User: The target is the Mut7-C RNAse domain-containing protein from Thermoprotei.

Target sequence: MASSPKPKFCVDAMLGKLARYLRLLGYDTLYFKDVEDEEILSKCLEETRTVVSRDRGLCKKAIDLNIPIVCFNRSMSTSRLLSCLKDIGLIELNFDPVSSRCPLCNGELVPTQNPPISYGYKRERTYYVCKNCGMIYWVGRHMSTIKRTLGEARVESC

Starting minibinder: MSIMEEFRELLERLVDLLAGMGEVVLVFNPYAPGGRVAVIYRNERGEVVPLDLREYIREVLREYPLTEEERRVFEDLLRVYEEVRRRR

In silico complex, binder last:
Amino acid sequence: MASSPKPKFCVDAMLGKLARYLRLLGYDTLYFKDVEDEEILSKCLEETRTVVSRDRGLCKKAIDLNIPIVCFNRSMSTSRLLSCLKDIGLIELNFDPVSSRCPLCNGELVPTQNPPISYGYKRERTYYVCKNCGMIYWVGRHMSTIKRTLGEARVESC
Amino acid sequence: MSIMEEFRELLERLVDLLAGMGEVVLVFNPYAPGGRVAVIYRNERGEVVPLDLREYIREVLREYPLTEEERRVFEDLLRVYEEVRRRR
């Protein structure tokens, strides 16, 4: 089967943790805080994105503009939200740091041998730097937490 | 107004109605083949049930105590969505 391009997302302010996990999974995900709905939706429409939201107002405006949406009527854990998006068929829960995006700003992550850090550097680590915001990441203890949450999402039902 | 405008208005009213229900996920993808709308919820046995919008509405109309206003919204939505799907 020919693969479809990965979907891209717009995620509302209530779902910030979800946005970070989607970026880590390699999905181009815009996250908006303190931005007017019209500006959010204009960009989502222009860039052919799916809206993921718990905000009734944003959901209704996306429907009015004929923009694809996933609208949650209740708060859920991040693992449940991810499980729902998987069950809908919009995402896969395969984590690969090489194809991840910066969880803070959505930028490209690139591996680096010389991260600009002043202490805590360990030579055996593989470091990644965001080309956009400069944040430094590595595979370590917080990656184990991420893998645990993804593991929960794989066995949960929406 | 066009059938598609009426459909979207009714979907927006559905979003408001879902606020008073249990955990529900509404999926609208107008560009999928068939112009799909689905509702995902947990049934009484705790199972996740993804339903096409038509089947969801039929279940609500059969099993759920609705006000007259709510019933009218669901009945109109069923009629309009069947028309929308027929044209695709």

Expert: All structures and binding outcomes here are computed predictions, with nothing measured.

User: How does a mutant with the binder changes G22T and P30R compare with the starting design?

Expert: It is predicted to bind far more weakly, so the start remains the incumbent. Both positions lie in loops: G22 makes a backbone hydrogen bond to the target's N73, and P30 rests against target residues N66, I67 and P68. The mutant cannot be placed reliably on the target. Glycine's flexibility or proline's rigidity may shape these loops, but neither change can be blamed individually.

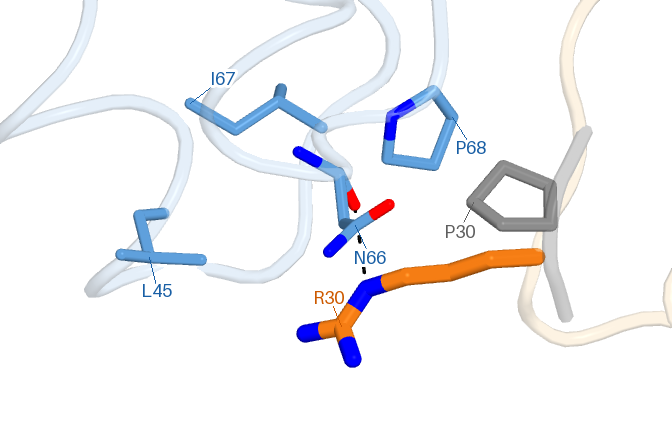
P30R is shown near target residues L45, N66, I67 and P68, with the old side chain gray, the new one orange and the target's residues blue. In every panel, a dashed line is a polar contact in that particular model; only those that persist from model to model count as bonds in the text.

User: Is the E12A mutant a poorer binder than the incumbent?

Expert: No, it is predicted to be about equivalent, and it is not kept. In helix 1, E12 touches the target's K60 and I63 and hydrogen-bonds to the backbone of its D64, close to that residue's negative charge. Alanine retains only the K60 contact, while binder R8 gains one with target N66. Relief from repulsion may offset the lost interactions.

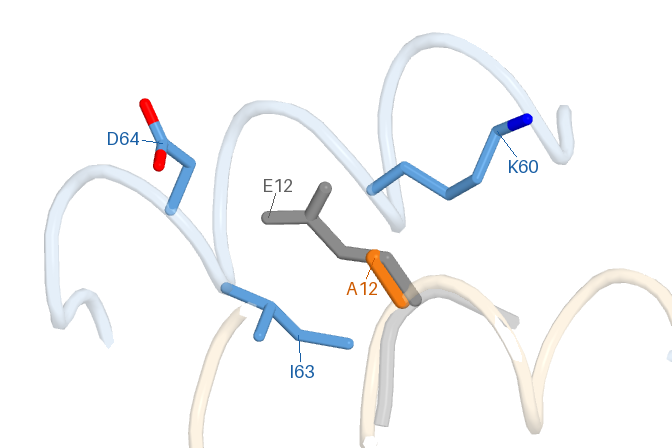
E12A is shown with target residues K60, I63 and D64.

User: Does E12D improve binding, or is it a liability?

Expert: It is a predicted liability and is dropped. The shorter aspartate still touches target K60 but loses the I63 contact and the hydrogen bond to D64. Binder D16 also stops packing against K60. Aspartate seems to give up what alanine does while still suffering the repulsion from D64.

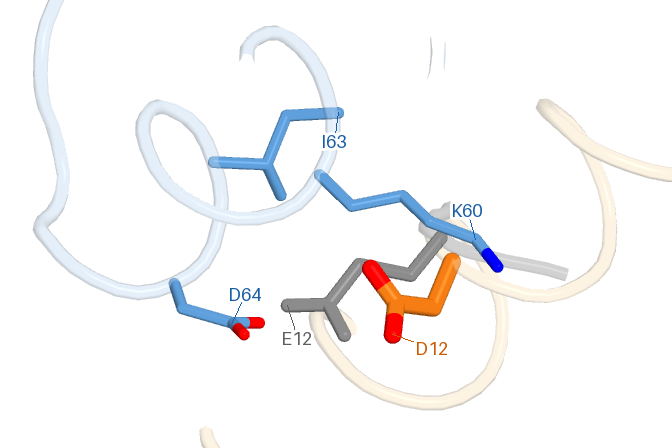
E12D is shown with target residues K60, I63 and D64.

User: How does E12A with P65R bind relative to the incumbent?

Expert: It is predicted to bind more tightly and becomes the incumbent. A12 again keeps contact with target K60 and removes the acid beside target D64. Position 65, in a binder loop, makes no lasting target contact as proline or arginine. Since E12A alone is neutral, the gain appears to need P65R, alone or in combination, but the contacts do not explain it.

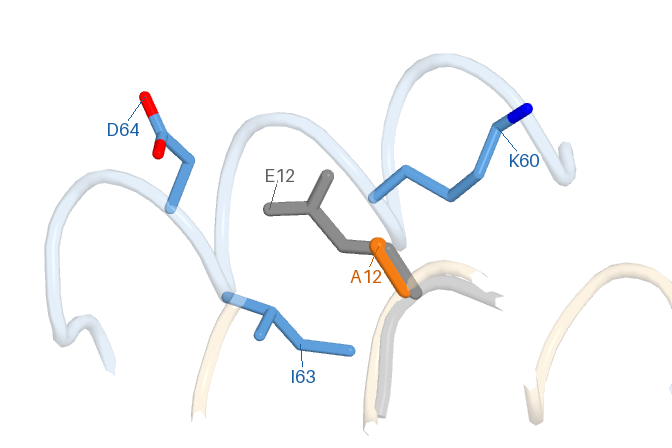
E12A appears beside target residues K60, I63 and D64.

User: Does L78A make a poorer binder?

Expert: Yes, a far poorer one in the prediction, so L78 stays. Neither side chain at this helix 3 position steadily touches the target. Yet binder A19 loses its backbone hydrogen bond to target R74, and binder P30 loses contact with target I67. The leucine may support the fold that positions those residues.

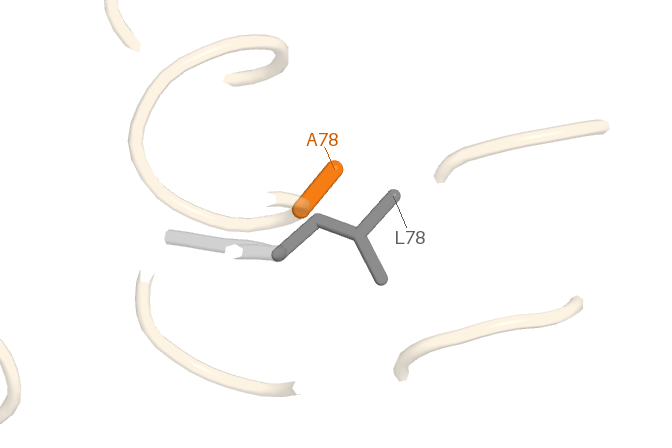
L78A is shown, with no target residue close enough to draw.

User: Do L11F and M21E together help or hurt?

Expert: They hurt predicted binding greatly and are discarded. Position 11 in helix 1 still lies against target I63, and loop position 21 keeps its backbone hydrogen bond to target R74, so the contacts offer no explanation. The ring's bulk or the new charge could be responsible, but the pair does not separate them.

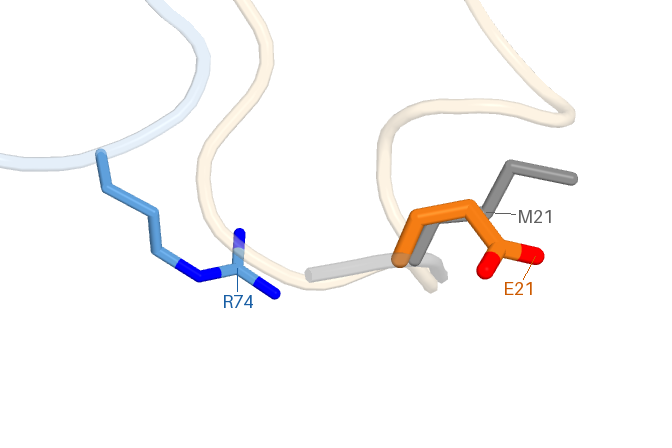
M21E is shown with target residue R74.

User: How does the L26N mutant compare with the incumbent?

Expert: It is expected to bind far more weakly, and the incumbent stands. L26 in strand 1 pairs backbone to backbone with the target's C71, whereas the mutant has no dependable bound arrangement. Asparagine could form the same backbone bond, so the likely loss is a hydrophobic side chain that holds the strand in place.

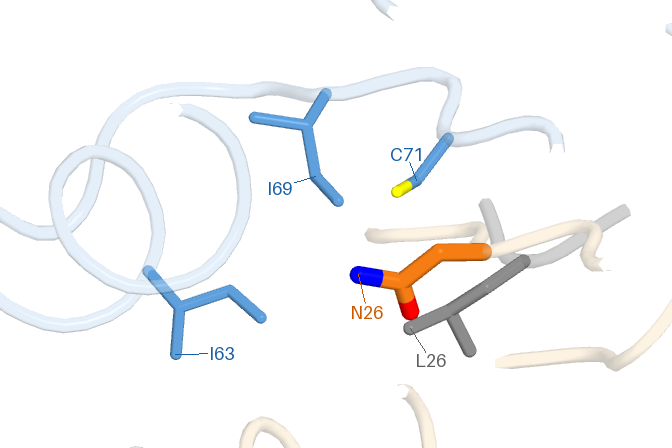
L26N is laid onto the earlier design's pose, beside target residues I63, I69 and C71.

User: Is a mutant with A12S and D16Y a poorer binder?

Expert: Yes, it is modelled as far poorer and is set aside. In helix 1, D16 forms salt bridges with the target's R56 and K60. Tyrosine touches both but cannot pair with their charges. S12 adds contact with target I63 and a hydrogen bond to target D64, while binder V15 trades target K60 for C59. Losing the salt bridges is a plausible cause, though D16Y is not tested alone.

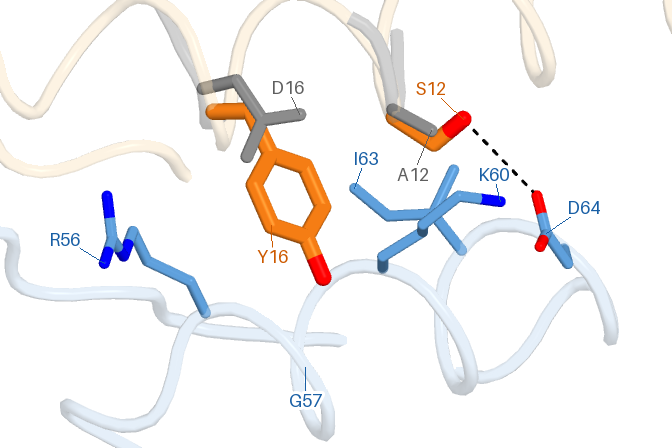
D16Y and A12S are shown with target residues R56, G57, K60, I63 and D64.

User: Is E9R with R88F an improvement or a liability?

Expert: It is a predicted improvement, and both changes join E12A and P65R in the incumbent. Neither binder position 9 in helix 1 nor binder position 88 at the chain's end holds a target contact before or after. An effect on overall charge or on the fold is possible, but the contacts reveal neither the cause nor which change matters.

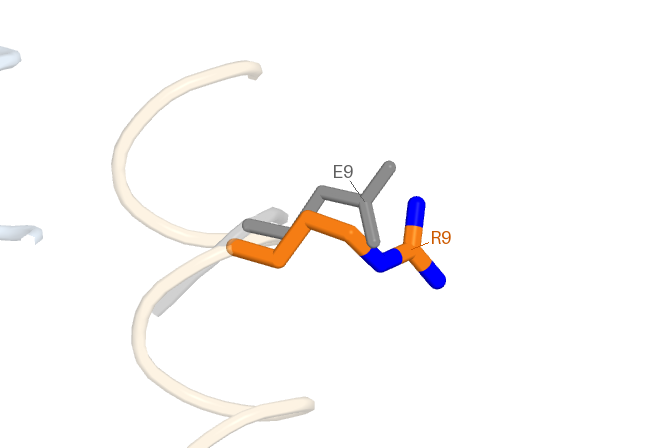
E9R is shown, with no target residue near enough to include.

User: How does binding compare after V15S and L18V?

Expert: It is predicted to be far weaker, so neither helix 1 change is kept. V15 sits against the target's R56 and K60, while serine only grazes that patch. Position 18 retains its backbone hydrogen bond to target N73. Elsewhere, binder M21 loses its bond to target R74 and P30 its contact with target I67, although binder F28 and Y31 gain contacts with target N66. Lost nonpolar packing at 15 could matter, as could valine's lower helix preference at 18.

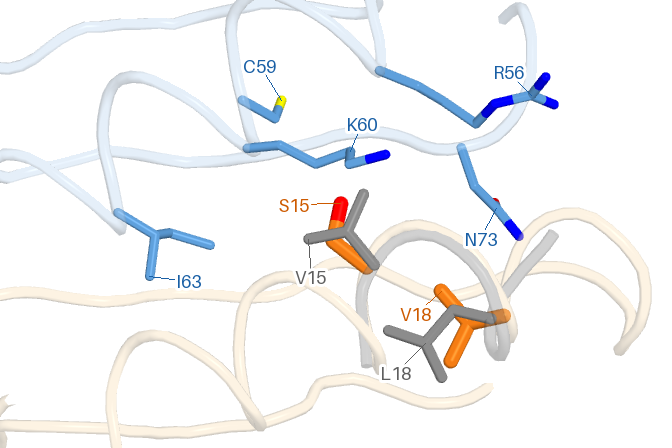
V15S and L18V are shown with target residues R56, C59, K60, I63 and N73.

User: Is the V24K mutant a poorer binder than the incumbent?

Expert: No, it is predicted to be a better one, and V24K is carried forward. Both valine and lysine at this strand 1 position bond to target N73 through the backbone, and binder M21 loses its backbone bond to target R74. With no new target contact, the gain is unexplained.

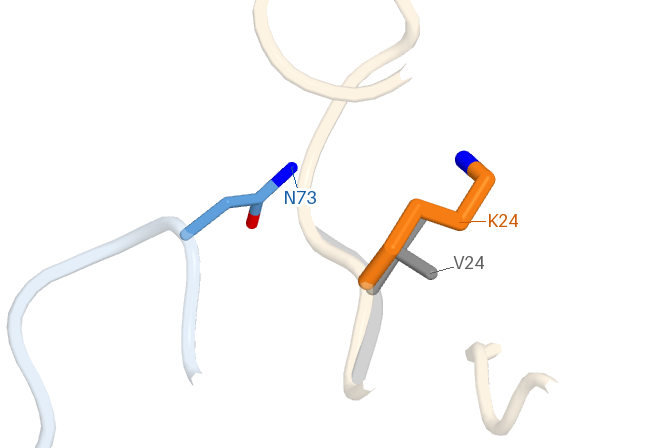
V24K is shown with target residue N73.

User: Does V25A help binding or hinder it?

Expert: It hinders predicted binding, so V25 stays. Either residue in strand 1 touches the target's F72, but alanine offers the ring less hydrophobic surface, which may loosen the fit. The neighbouring binder loop also changes its contacts: G22 loses its backbone bond to target N73, and E23 gains one while ceasing to pack against target R74 and M76. Binder K24 also comes near the like charge of target R80.

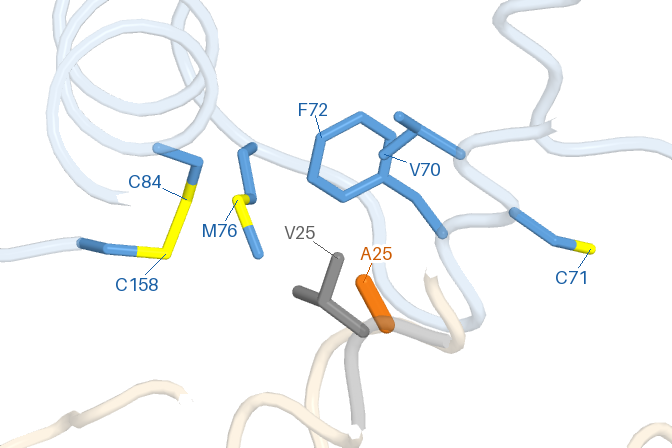
V25A is shown with target residues including V70, F72 and M76.

User: How does the L11V mutant bind compared with the incumbent?

Expert: It is expected to bind about equally well, and the incumbent is unchanged. Valine preserves the helix 1 contact with target I63, and binder F28 gains one with target I67. A smaller hydrophobic side chain appears sufficient here.

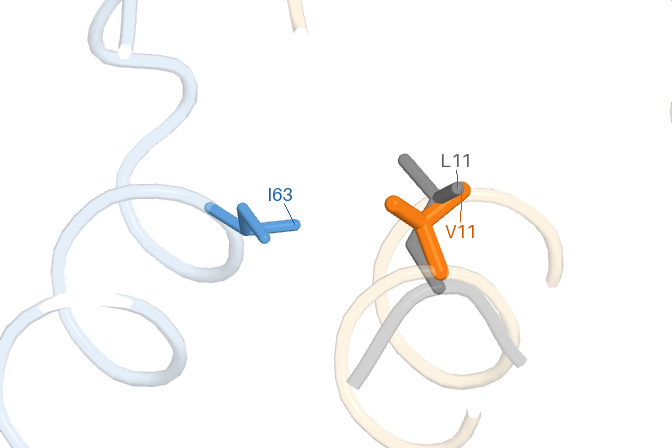
L11V is shown with target residue I63.

User: Do A12Q and V25A make a poorer binder?

Expert: Yes, a far poorer one by prediction, and neither is adopted. Q12 keeps contact with target K60, hydrogen-bonds to its backbone and reaches target I63, while A25 still touches target F72. However, binder R8 loses its bond to target D64 and its contact with target N66, and binder D16 no longer packs against K60. V25A alone costs less, suggesting that glutamine adds a penalty here, perhaps by disturbing its helix neighbours.

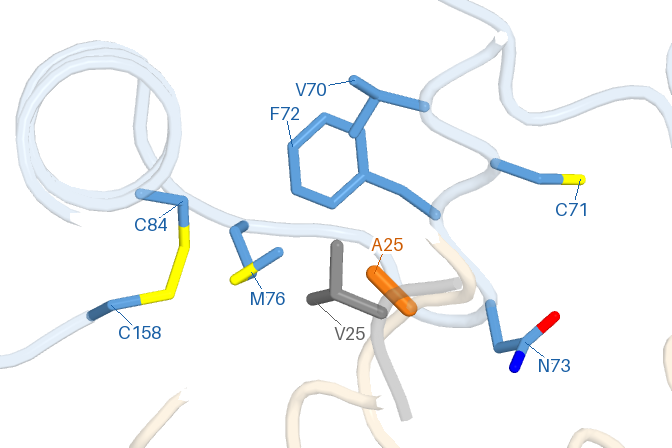
V25A appears with target residues including C71, F72 and N73.

User: Are R42E and V48N together a benefit or a liability?

Expert: They are a large predicted liability and are not kept. R42 in strand 2 lies against target R80 despite their like charges, and hydrogen-bonds to the backbone of target S157. Glutamate might seem a natural partner for R80, yet it makes no stable target contact. In strand 3, V48 touches target S157 and C158, whereas asparagine keeps only C158, adding a bond to its backbone. Binder backbone bonds to target N73 and R74 also rearrange. Lost packing at either position may be responsible.

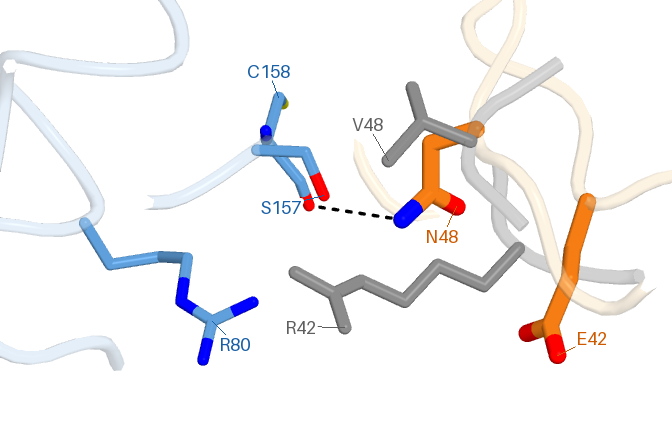
V48N and R42E are shown with target residues R80, S157 and C158.

User: Which design is best overall?

Expert: The incumbent carrying E9R, E12A, V24K, P65R and R88F is predicted to bind far better than the start, with a confidently modelled interface.

Final sequence: MSIMEEFRRLLARLVDLLAGMGEKVLVFNPYAPGGRVAVIYRNERGEVVPLDLREYIREVLREYRLTEEERRVFEDLLRVYEEVRRRF

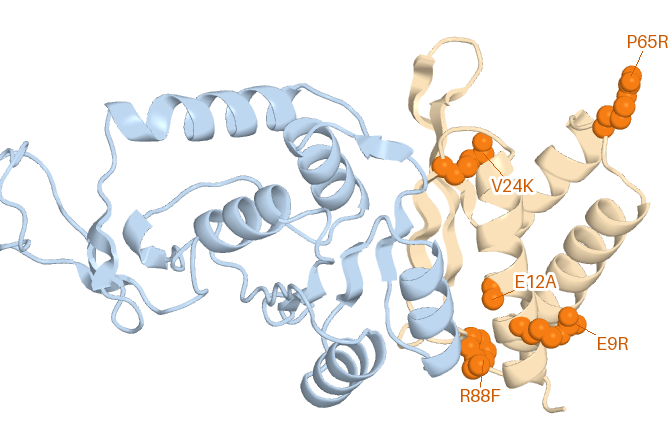
The final complex shows the target in pale blue and the binder in pale orange, with side chains that differ from the start as orange spheres.

User: What does this target want from a binder?

Expert: The predictions favor a binder strand whose positions 24, 26 and 28 pair with the backbone of target N73, C71 and I69. Lysine suits 24, while valine at 25, against target F72, and leucine at 26 do better than the smaller or polar replacements tried.

On binder helix 1, they favor an aliphatic residue at 11 against target I63, and accept alanine or glutamate at 12. Paired changes suggest, less firmly, keeping nonpolar V15 and acidic D16 against target R56 and K60, the binder's G22 and P30 in their loops, and its R42 and V48 by the end of the target chain.

They argue against aspartate at binder position 12, trimming binder L78, and assuming that an added hydrogen bond or an opposite charge will help. Positions away from the interface deserve attention too, since none of the retained changes makes a new target contact itself.